# Side-chain preferences of a nanobody against a bacterial Sel1 repeat protein

Target, a bacterial Sel1 repeat family protein or one domain of it: MMNSFNEAIDPVLLCKVSCGDIPATVELGEIFYQQQRYGFATSLFRLASKQGDQKATERLADIDRLIYSHKTEQEG

Starting nanobody (VHH): QVQLVETGGGLVQPGGSLRLSCTASGFTFSSSLSNWVRQAPGKGLEWLSGIFVELGSTYYADSVKGRFTISRDNAKNTLYLQMNSLQPDDTAVYFCAKVLLGSYMNYLPGGEKIWGQGTQVTVSS

The two are predicted to dock like this:
């Protein structure tokens, strides 16, 4: 059964993200980042980075490096 | 450009029901964190319900749990809020809002939050 991999995300966190809370947005982005869901993580970090969050900006660069390395290996 | 349009508001008597719709137009994203939020007269925004499409999870504020149901129809690009047992303190402008989640491997990276213009719900005898 593969459905056991969905992790519950705290509804309070989702509420804060929906209301524009930047720390919550970075926290959710980090959750997706640690799950290697880089598309979702990028979306959340872009939102926070646009508001000046330095952690989010750093994570965007981290993701770019990870994706670039993987793409280069697959294209070779 | 992505636009959200809410419909379905109106005047109902206490105990009544309404179904709100939120139709998105524009490019389709791979997923979204979609929400219903309301603003009663003279008050701040109150988050009501959300759905995270990729995980299939739905979430509700305690104030509406059991009375309101969020759902979606992907073929129509439409989000719904079924509201039952409405009371006068549910009177508000209701908005849908979406945090757009993209795919890094596509040119649709997400990272935007969009709001509709709202629809009025008035519960009065």

The site was mostly helical. In the starting model, CDR1, CDR2 and framework residue W47 of the nanobody gathered around the target helix bearing P11, L14, C15 and S18. CDR3 ran along target F40, S43, L44, R46 and K50, making several hydrogen bonds through its backbone, and all three CDRs met at target F40. Residues are numbered sequentially along each chain, not by an antibody scheme.

All structures and outcomes were computed rather than measured, with each effect inferred by comparing predicted interfaces. Every variant was built on the best design so far, the incumbent, and judged against it.

## CDR3 and the contacts of CDR1 and CDR2

E112K, in CDR3, reduced predicted binding. The glutamate had only grazed target L47 and K50, and the lysine variant could not be placed reliably on the target. A positive charge near target K50 may have been unfavorable, even at a position with so little direct contact.

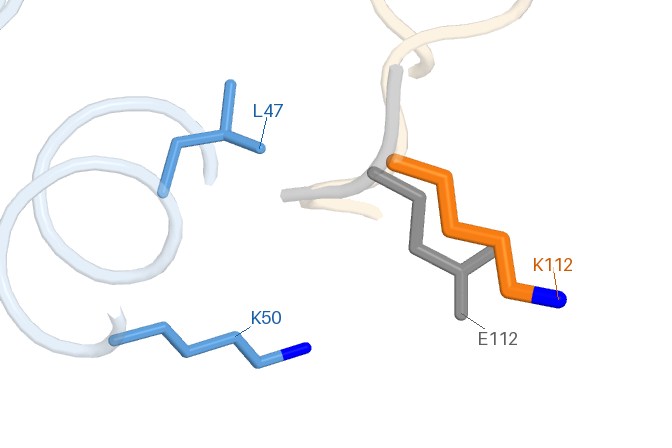
E112K beside target L47 and K50, with the old side chain in gray, the new one in orange and target residues in blue. Each close-up shows one of several predicted models, with close polar atoms joined by dashes; some don't hold up in repeat predictions, and the text doesn't count them.

With L33K, in CDR1, computed binding went down sharply. The leucine had rested against target L14, and no dependable binding mode emerged with lysine. The likely cost was that of setting a charged group, which prefers water, against a nonpolar patch of helix.

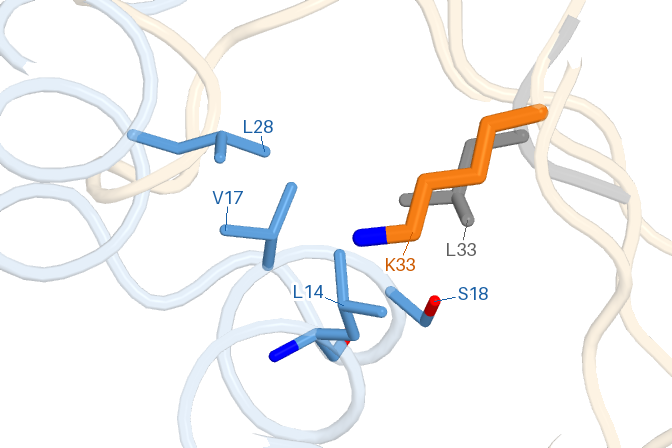
L33K laid onto the earlier design's pose, with target L14, V17, S18 and L28.

The CDR3 edit L101T was predicted to weaken binding. Binder L101 had lain against target F40 and L44, whereas the threonine variant had no well-defined pose. Being shorter and more polar, threonine probably covered this hydrophobic surface less well.

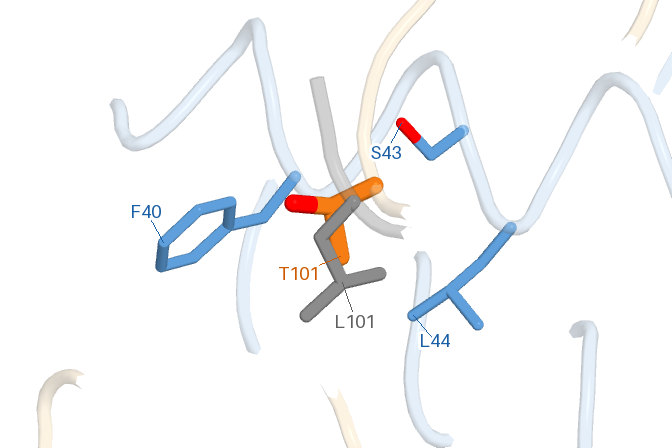
L101T superimposed on the earlier design's pose, with target F40, S43 and L44.

L100F/G110Y, which put two aromatic rings into CDR3, was predicted to bind worse. Binder L100 had been in marginal contact with target S43, and the backbone of G110 had hydrogen-bonded to target R46. The variant's placement was uncertain. Added bulk may have kept the loop from lying close to the helix, but the effects of the two edits could not be separated.

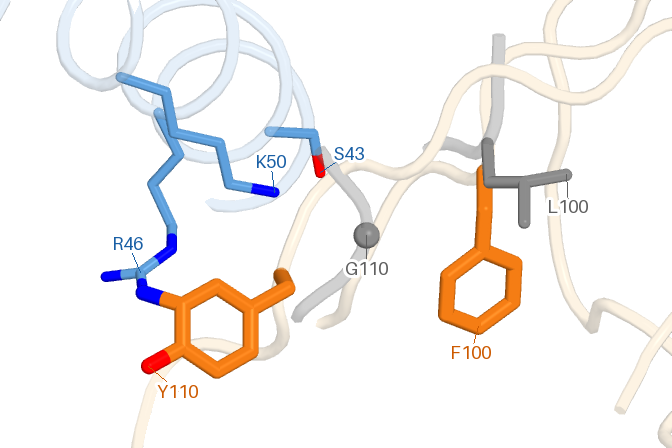
L100F/G110Y with target S43, R46 and K50.

L55E, in CDR2, lowered computed binding. The leucine had sat at the rim of the site, just within reach of target loop residues E7 and R37, and the variant gave no trustworthy pose. With both an acidic and a basic neighbor nearby, these faint contacts did not explain the loss.

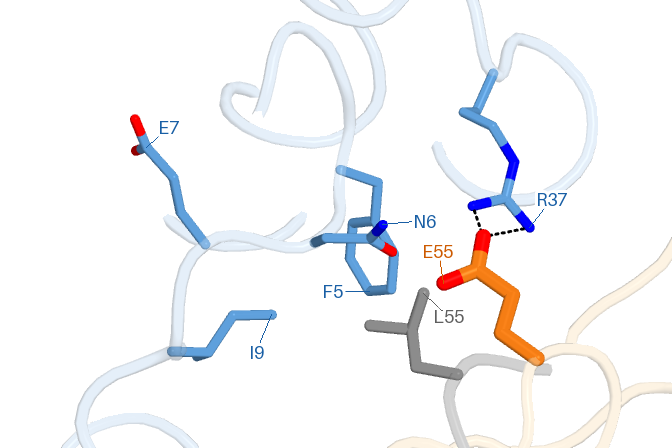
L55E near target F5, N6, E7, I9 and R37.

With L33Y, in CDR1, computed binding went up sharply, and the variant replaced the starting design as the incumbent. Tyrosine kept the contact with target L14 and added a hydrogen bond to target S18. These residues lay about one helical turn apart, so a ring tipped with a hydroxyl plausibly suited both at once.

The neighboring contacts also shifted. Binder W47 gained packing against target P11 and L14, and binder F52 reached target L14 while leaving target F40. The hydrogen bond from binder N35 to target S18 disappeared, as did the contact of binder Y59 with target P11. The gain may therefore have reflected a resettling of the whole patch as well as the new bond.

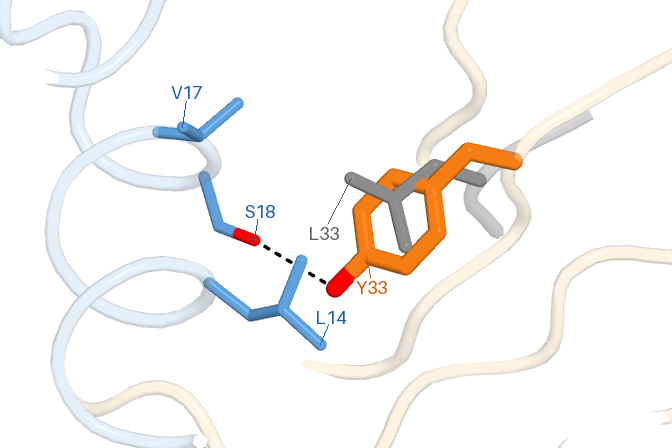
L33Y with target L14, V17 and S18.

Y33K/Y59V, spanning CDR1 and CDR2, was predicted to destabilize the complex severely. It removed the tyrosine that engaged target L14 and S18, together with the one that covered target A8, I9 and L14, and no reliable arrangement of the two chains remained. Lysine at binder position 33 had already been damaging alone, so this result said little about the valine.

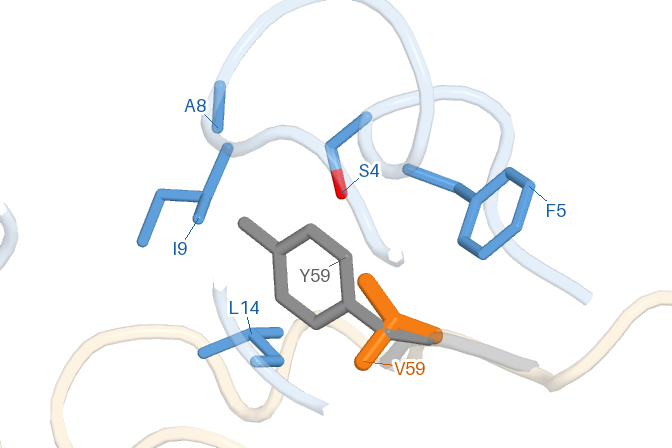
Y59V, with the variant laid onto the earlier design's pose, near target A8, I9 and L14.

## Along the CDR3 loop

K113Y, near the end of CDR3, reduced predicted binding. The lysine had donated a hydrogen bond to the backbone of target S18. Tyrosine also bonded to that backbone and packed against the residue besides, so the contacts did not account for the decline. One possibility was that a flexible, positively charged donor suited the backbone carbonyl better than a rigid, neutral one.

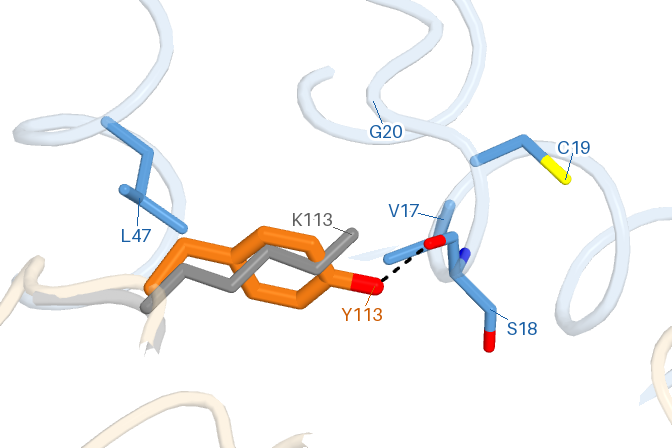
K113Y beside target V17, S18, C19, G20 and L47.

L101I/G111L was predicted to bind far worse. In the incumbent, L101 packed against target F40 and the backbone of G111 hydrogen-bonded to target K50, but the variant could not be positioned with confidence. Isoleucine moved a branch next to the backbone, while leucine added a side chain where there had been none. Either change could have disturbed the fit of the loop.

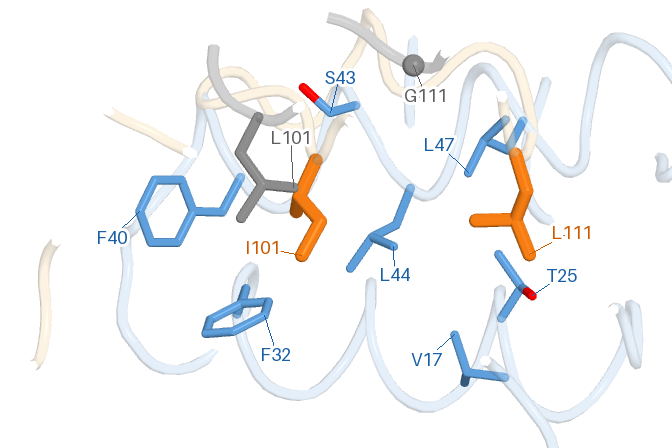
L101I/G111L overlaid on the earlier design's pose, with target residues including F40, S43, L44 and L47.

S103T improved predicted binding and was carried forward alongside Y33. The serine had only brushed target G39, and the threonine made no persistent contact with the target, leaving the gain without a direct explanation. A β-branched residue restricts backbone motion, so threonine may have steadied CDR3 in a useful shape.

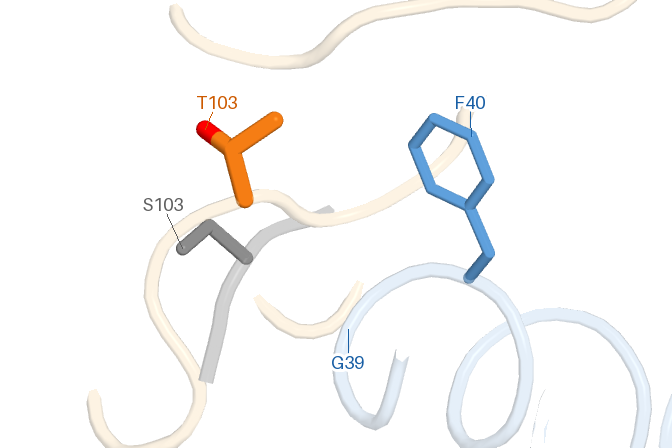
S103T near target G39 and F40.

L101Q greatly reduced predicted binding. Leucine had packed against the ring of target F40, and with glutamine the binding mode became uncertain. Glutamine is long enough to span the same distance, which suggested that its polar amide was a poor partner for this nonpolar surface.

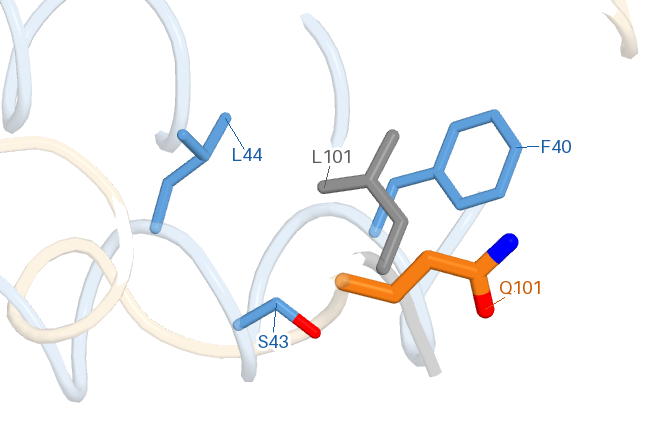
L101Q laid onto the earlier design's pose, with target F40, S43 and L44.

For L100M/K113E, computed binding fell steeply. Binder L100 had hardly met target S43, whereas K113 had bonded to the backbone of target S18, and the variant lacked a dependable pose. A glutamate side chain cannot ordinarily donate such a bond, making K113E a plausible cause, although neither edit was tested alone.

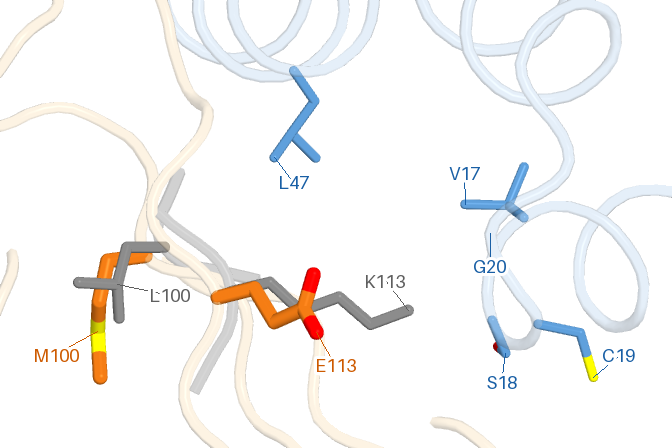
L100M/K113E superimposed on the earlier design's pose, with target V17, S18, C19, G20 and L47.

P109E left predicted binding essentially unchanged, and the incumbent kept its proline. The backbone hydrogen bond from this position to target S43 survived. Packing against target R46 was lost, but the backbone of binder L108 picked up a hydrogen bond to that arginine. The position probably tolerated the edit because its bond did not depend on the side chain, and the new contact may have offset the lost one.

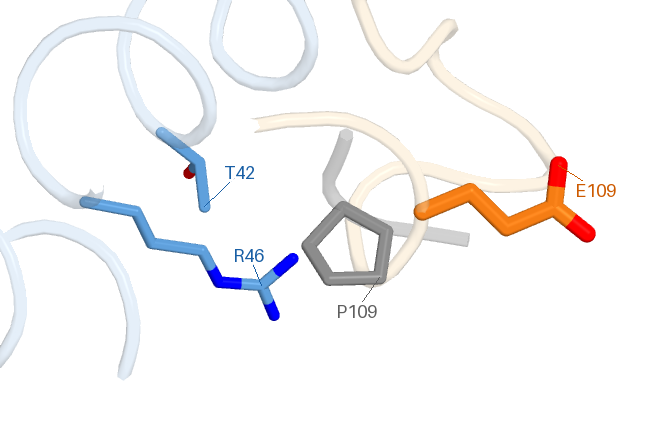
P109E beside target T42 and R46.

## Around target L14, S18 and the F40 helix

Y33I/L55Y, in CDR1 and CDR2, was predicted to weaken binding greatly. Where Y33 had packed against target L14 and bonded to target S18, isoleucine only skimmed target L14, V17, S18 and L28. Binder L55, which by now lay against target R37 and F40, gave way to a tyrosine that packed against target I9 and hydrogen-bonded to target R37.

Elsewhere, binder W47 lost its packing with target P11 and L14 and its hydrogen bond to target S18, while gaining contact with target C19. Binder N35 recovered its bond to target S18, and binder E54 formed a salt bridge with target R37. The new polar contacts apparently did not make up for a looser fit around target L14, though the share due to each edit remained unknown.

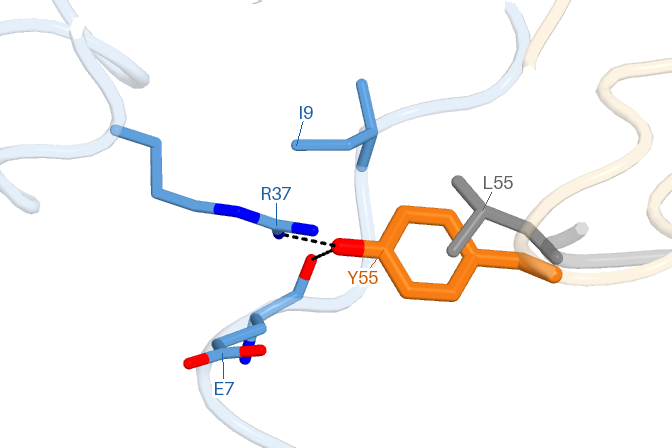
L55Y, with the old binder laid onto the new pose, near target E7, I9 and R37.

L101V, in CDR3, sent computed binding far down. The leucine had covered target F40, and no convincing pose was found with valine. Since valine is also hydrophobic, nonpolar character alone seemed insufficient. Taken with the threonine and glutamine variants, and consistent with the paired isoleucine edit, this pointed to a need for leucine's reach and shape as well.

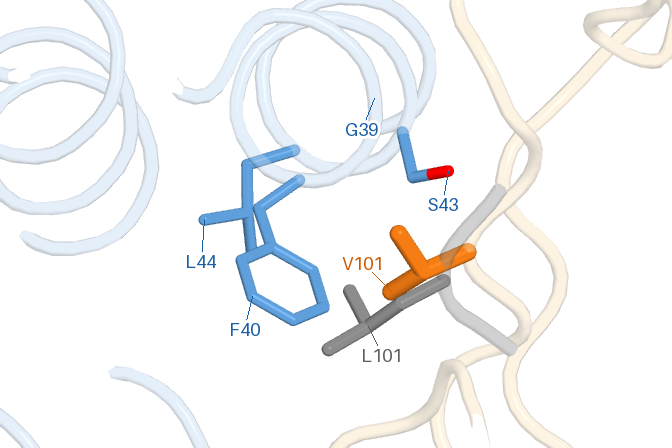
L101V with target G39, F40, S43 and L44.

G111I was predicted to destabilize the complex strongly. The glycine backbone had hydrogen-bonded to target K50, whereas the isoleucine variant could not be reliably placed. Glycine allows a close approach and backbone angles that other residues resist, and either property may have mattered here. The same reasoning would fit the earlier variant containing G111L.

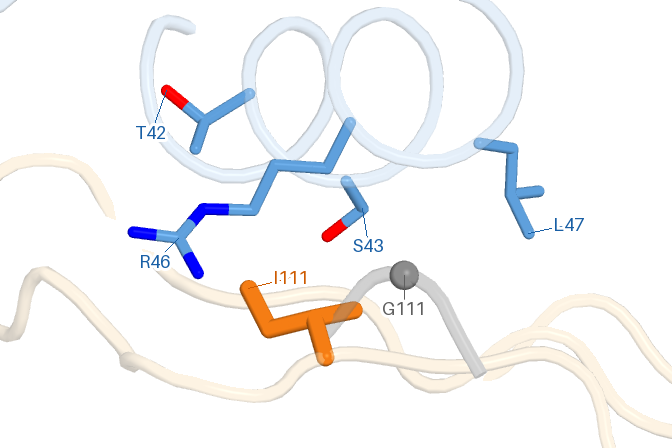
G111I near target T42, S43, R46 and L47.

Y33L, which restored the starting residue in CDR1, was predicted to bind much worse. Leucine still touched target L14 but had no hydroxyl to offer target S18. Binder W47 lost its contact with target L14 and its bond to target S18, and binder L55 came away from target F40, although binder N35 again bonded to target S18. This single edit supported the view that tyrosine both made a bond of its own and helped seat its neighbors.

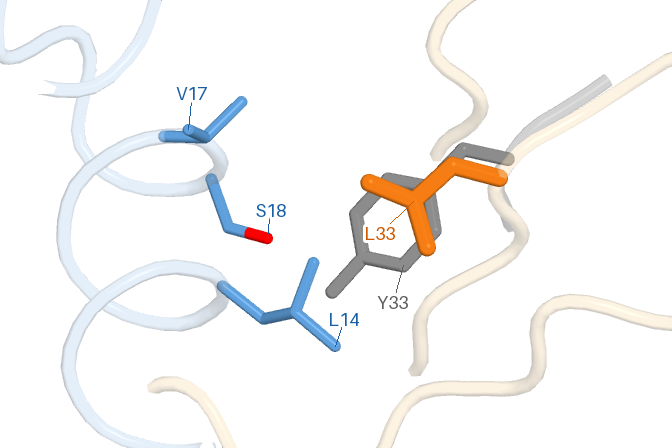
Y33L with target L14, V17 and S18.

With V99A, near the beginning of CDR3, predicted binding was greatly reduced. Valine had rested against target L47, and the alanine variant had no settled pose. A lone methyl group was probably too small to preserve that hydrophobic contact, and it may also have given the loop less support.

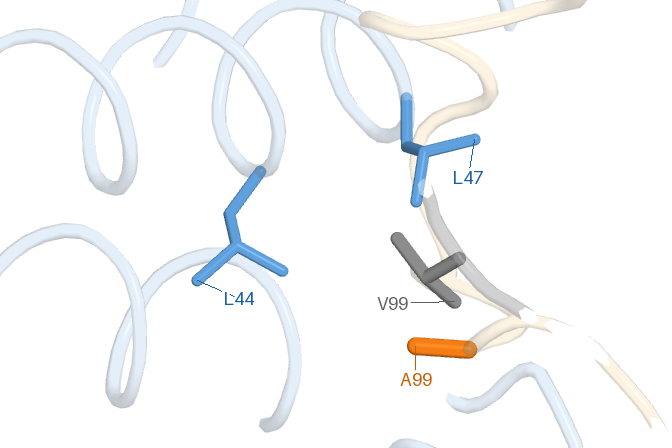
V99A overlaid on the earlier design's pose, with target L44 and L47.

V99I/K113R, at the two ends of CDR3, was predicted to strengthen binding and became the incumbent. Isoleucine retained the contact with target L47 and extended to target L44. Arginine hydrogen-bonded to the backbone of both target V17 and S18, where lysine had reached only the latter. An extra carbon could fill more of the hydrophobic patch, and a guanidinium group can donate to neighboring carbonyls, but the improvement could be credited only to the pair.

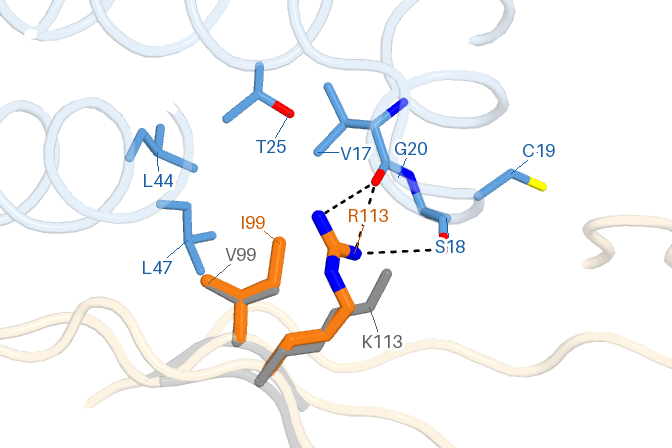
V99I/K113R with target residues including V17, S18, L44 and L47.

## The interface as a whole

The best design carried L33Y/V99I/S103T/K113R. It was predicted to bind far better than the starting nanobody, and its interface was modelled with confidence.

Its sequence was: QVQLVETGGGLVQPGGSLRLSCTASGFTFSSSYSNWVRQAPGKGLEWLSGIFVELGSTYYADSVKGRFTISRDNAKNTLYLQMNSLQPDDTAVYFCAKILLGTYMNYLPGGERIWGQGTQVTVSS

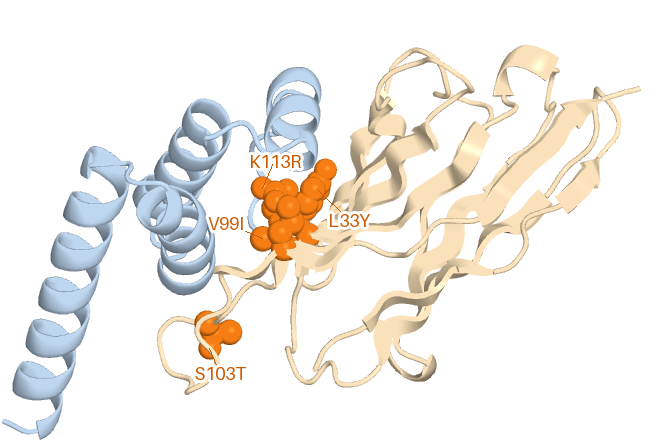
The whole final complex, with the target in pale blue, the binder in pale orange and side chains that differ from the start as orange spheres.

On the helix bearing target L14 and S18, the predictions favored nonpolar cover combined with hydrogen bonding. Tyrosine at binder position 33 supplied both, as did W47, while binder F52 and Y59 extended the aromatic cluster over target I9 and L14. At binder position 113, the preference was for a positively charged donor directed at the target backbone, either lysine or, in combination with I99, arginine.

On the helix bearing target F40, the predictions favored aliphatic side chains of the appropriate length: leucine at binder position 101 against target F40, and valine or isoleucine at binder position 99 against target L47. Binder G102, P109, G110 and G111 held target S43, R46 and K50 through backbone hydrogen bonds, which argued for retaining the glycines. Threonine was preferred to serine at binder position 103, and position 109 accepted glutamate about as well as proline.

Single binder edits that the predictions disfavored were lysine or leucine in place of tyrosine at 33, glutamate at 55, alanine at 99, shorter or polar residues at 101, isoleucine at 111, charge reversal at 112 and tyrosine at 113. Bulk at 110 and an acidic residue at 113 were also suspect, though only on the evidence of paired edits.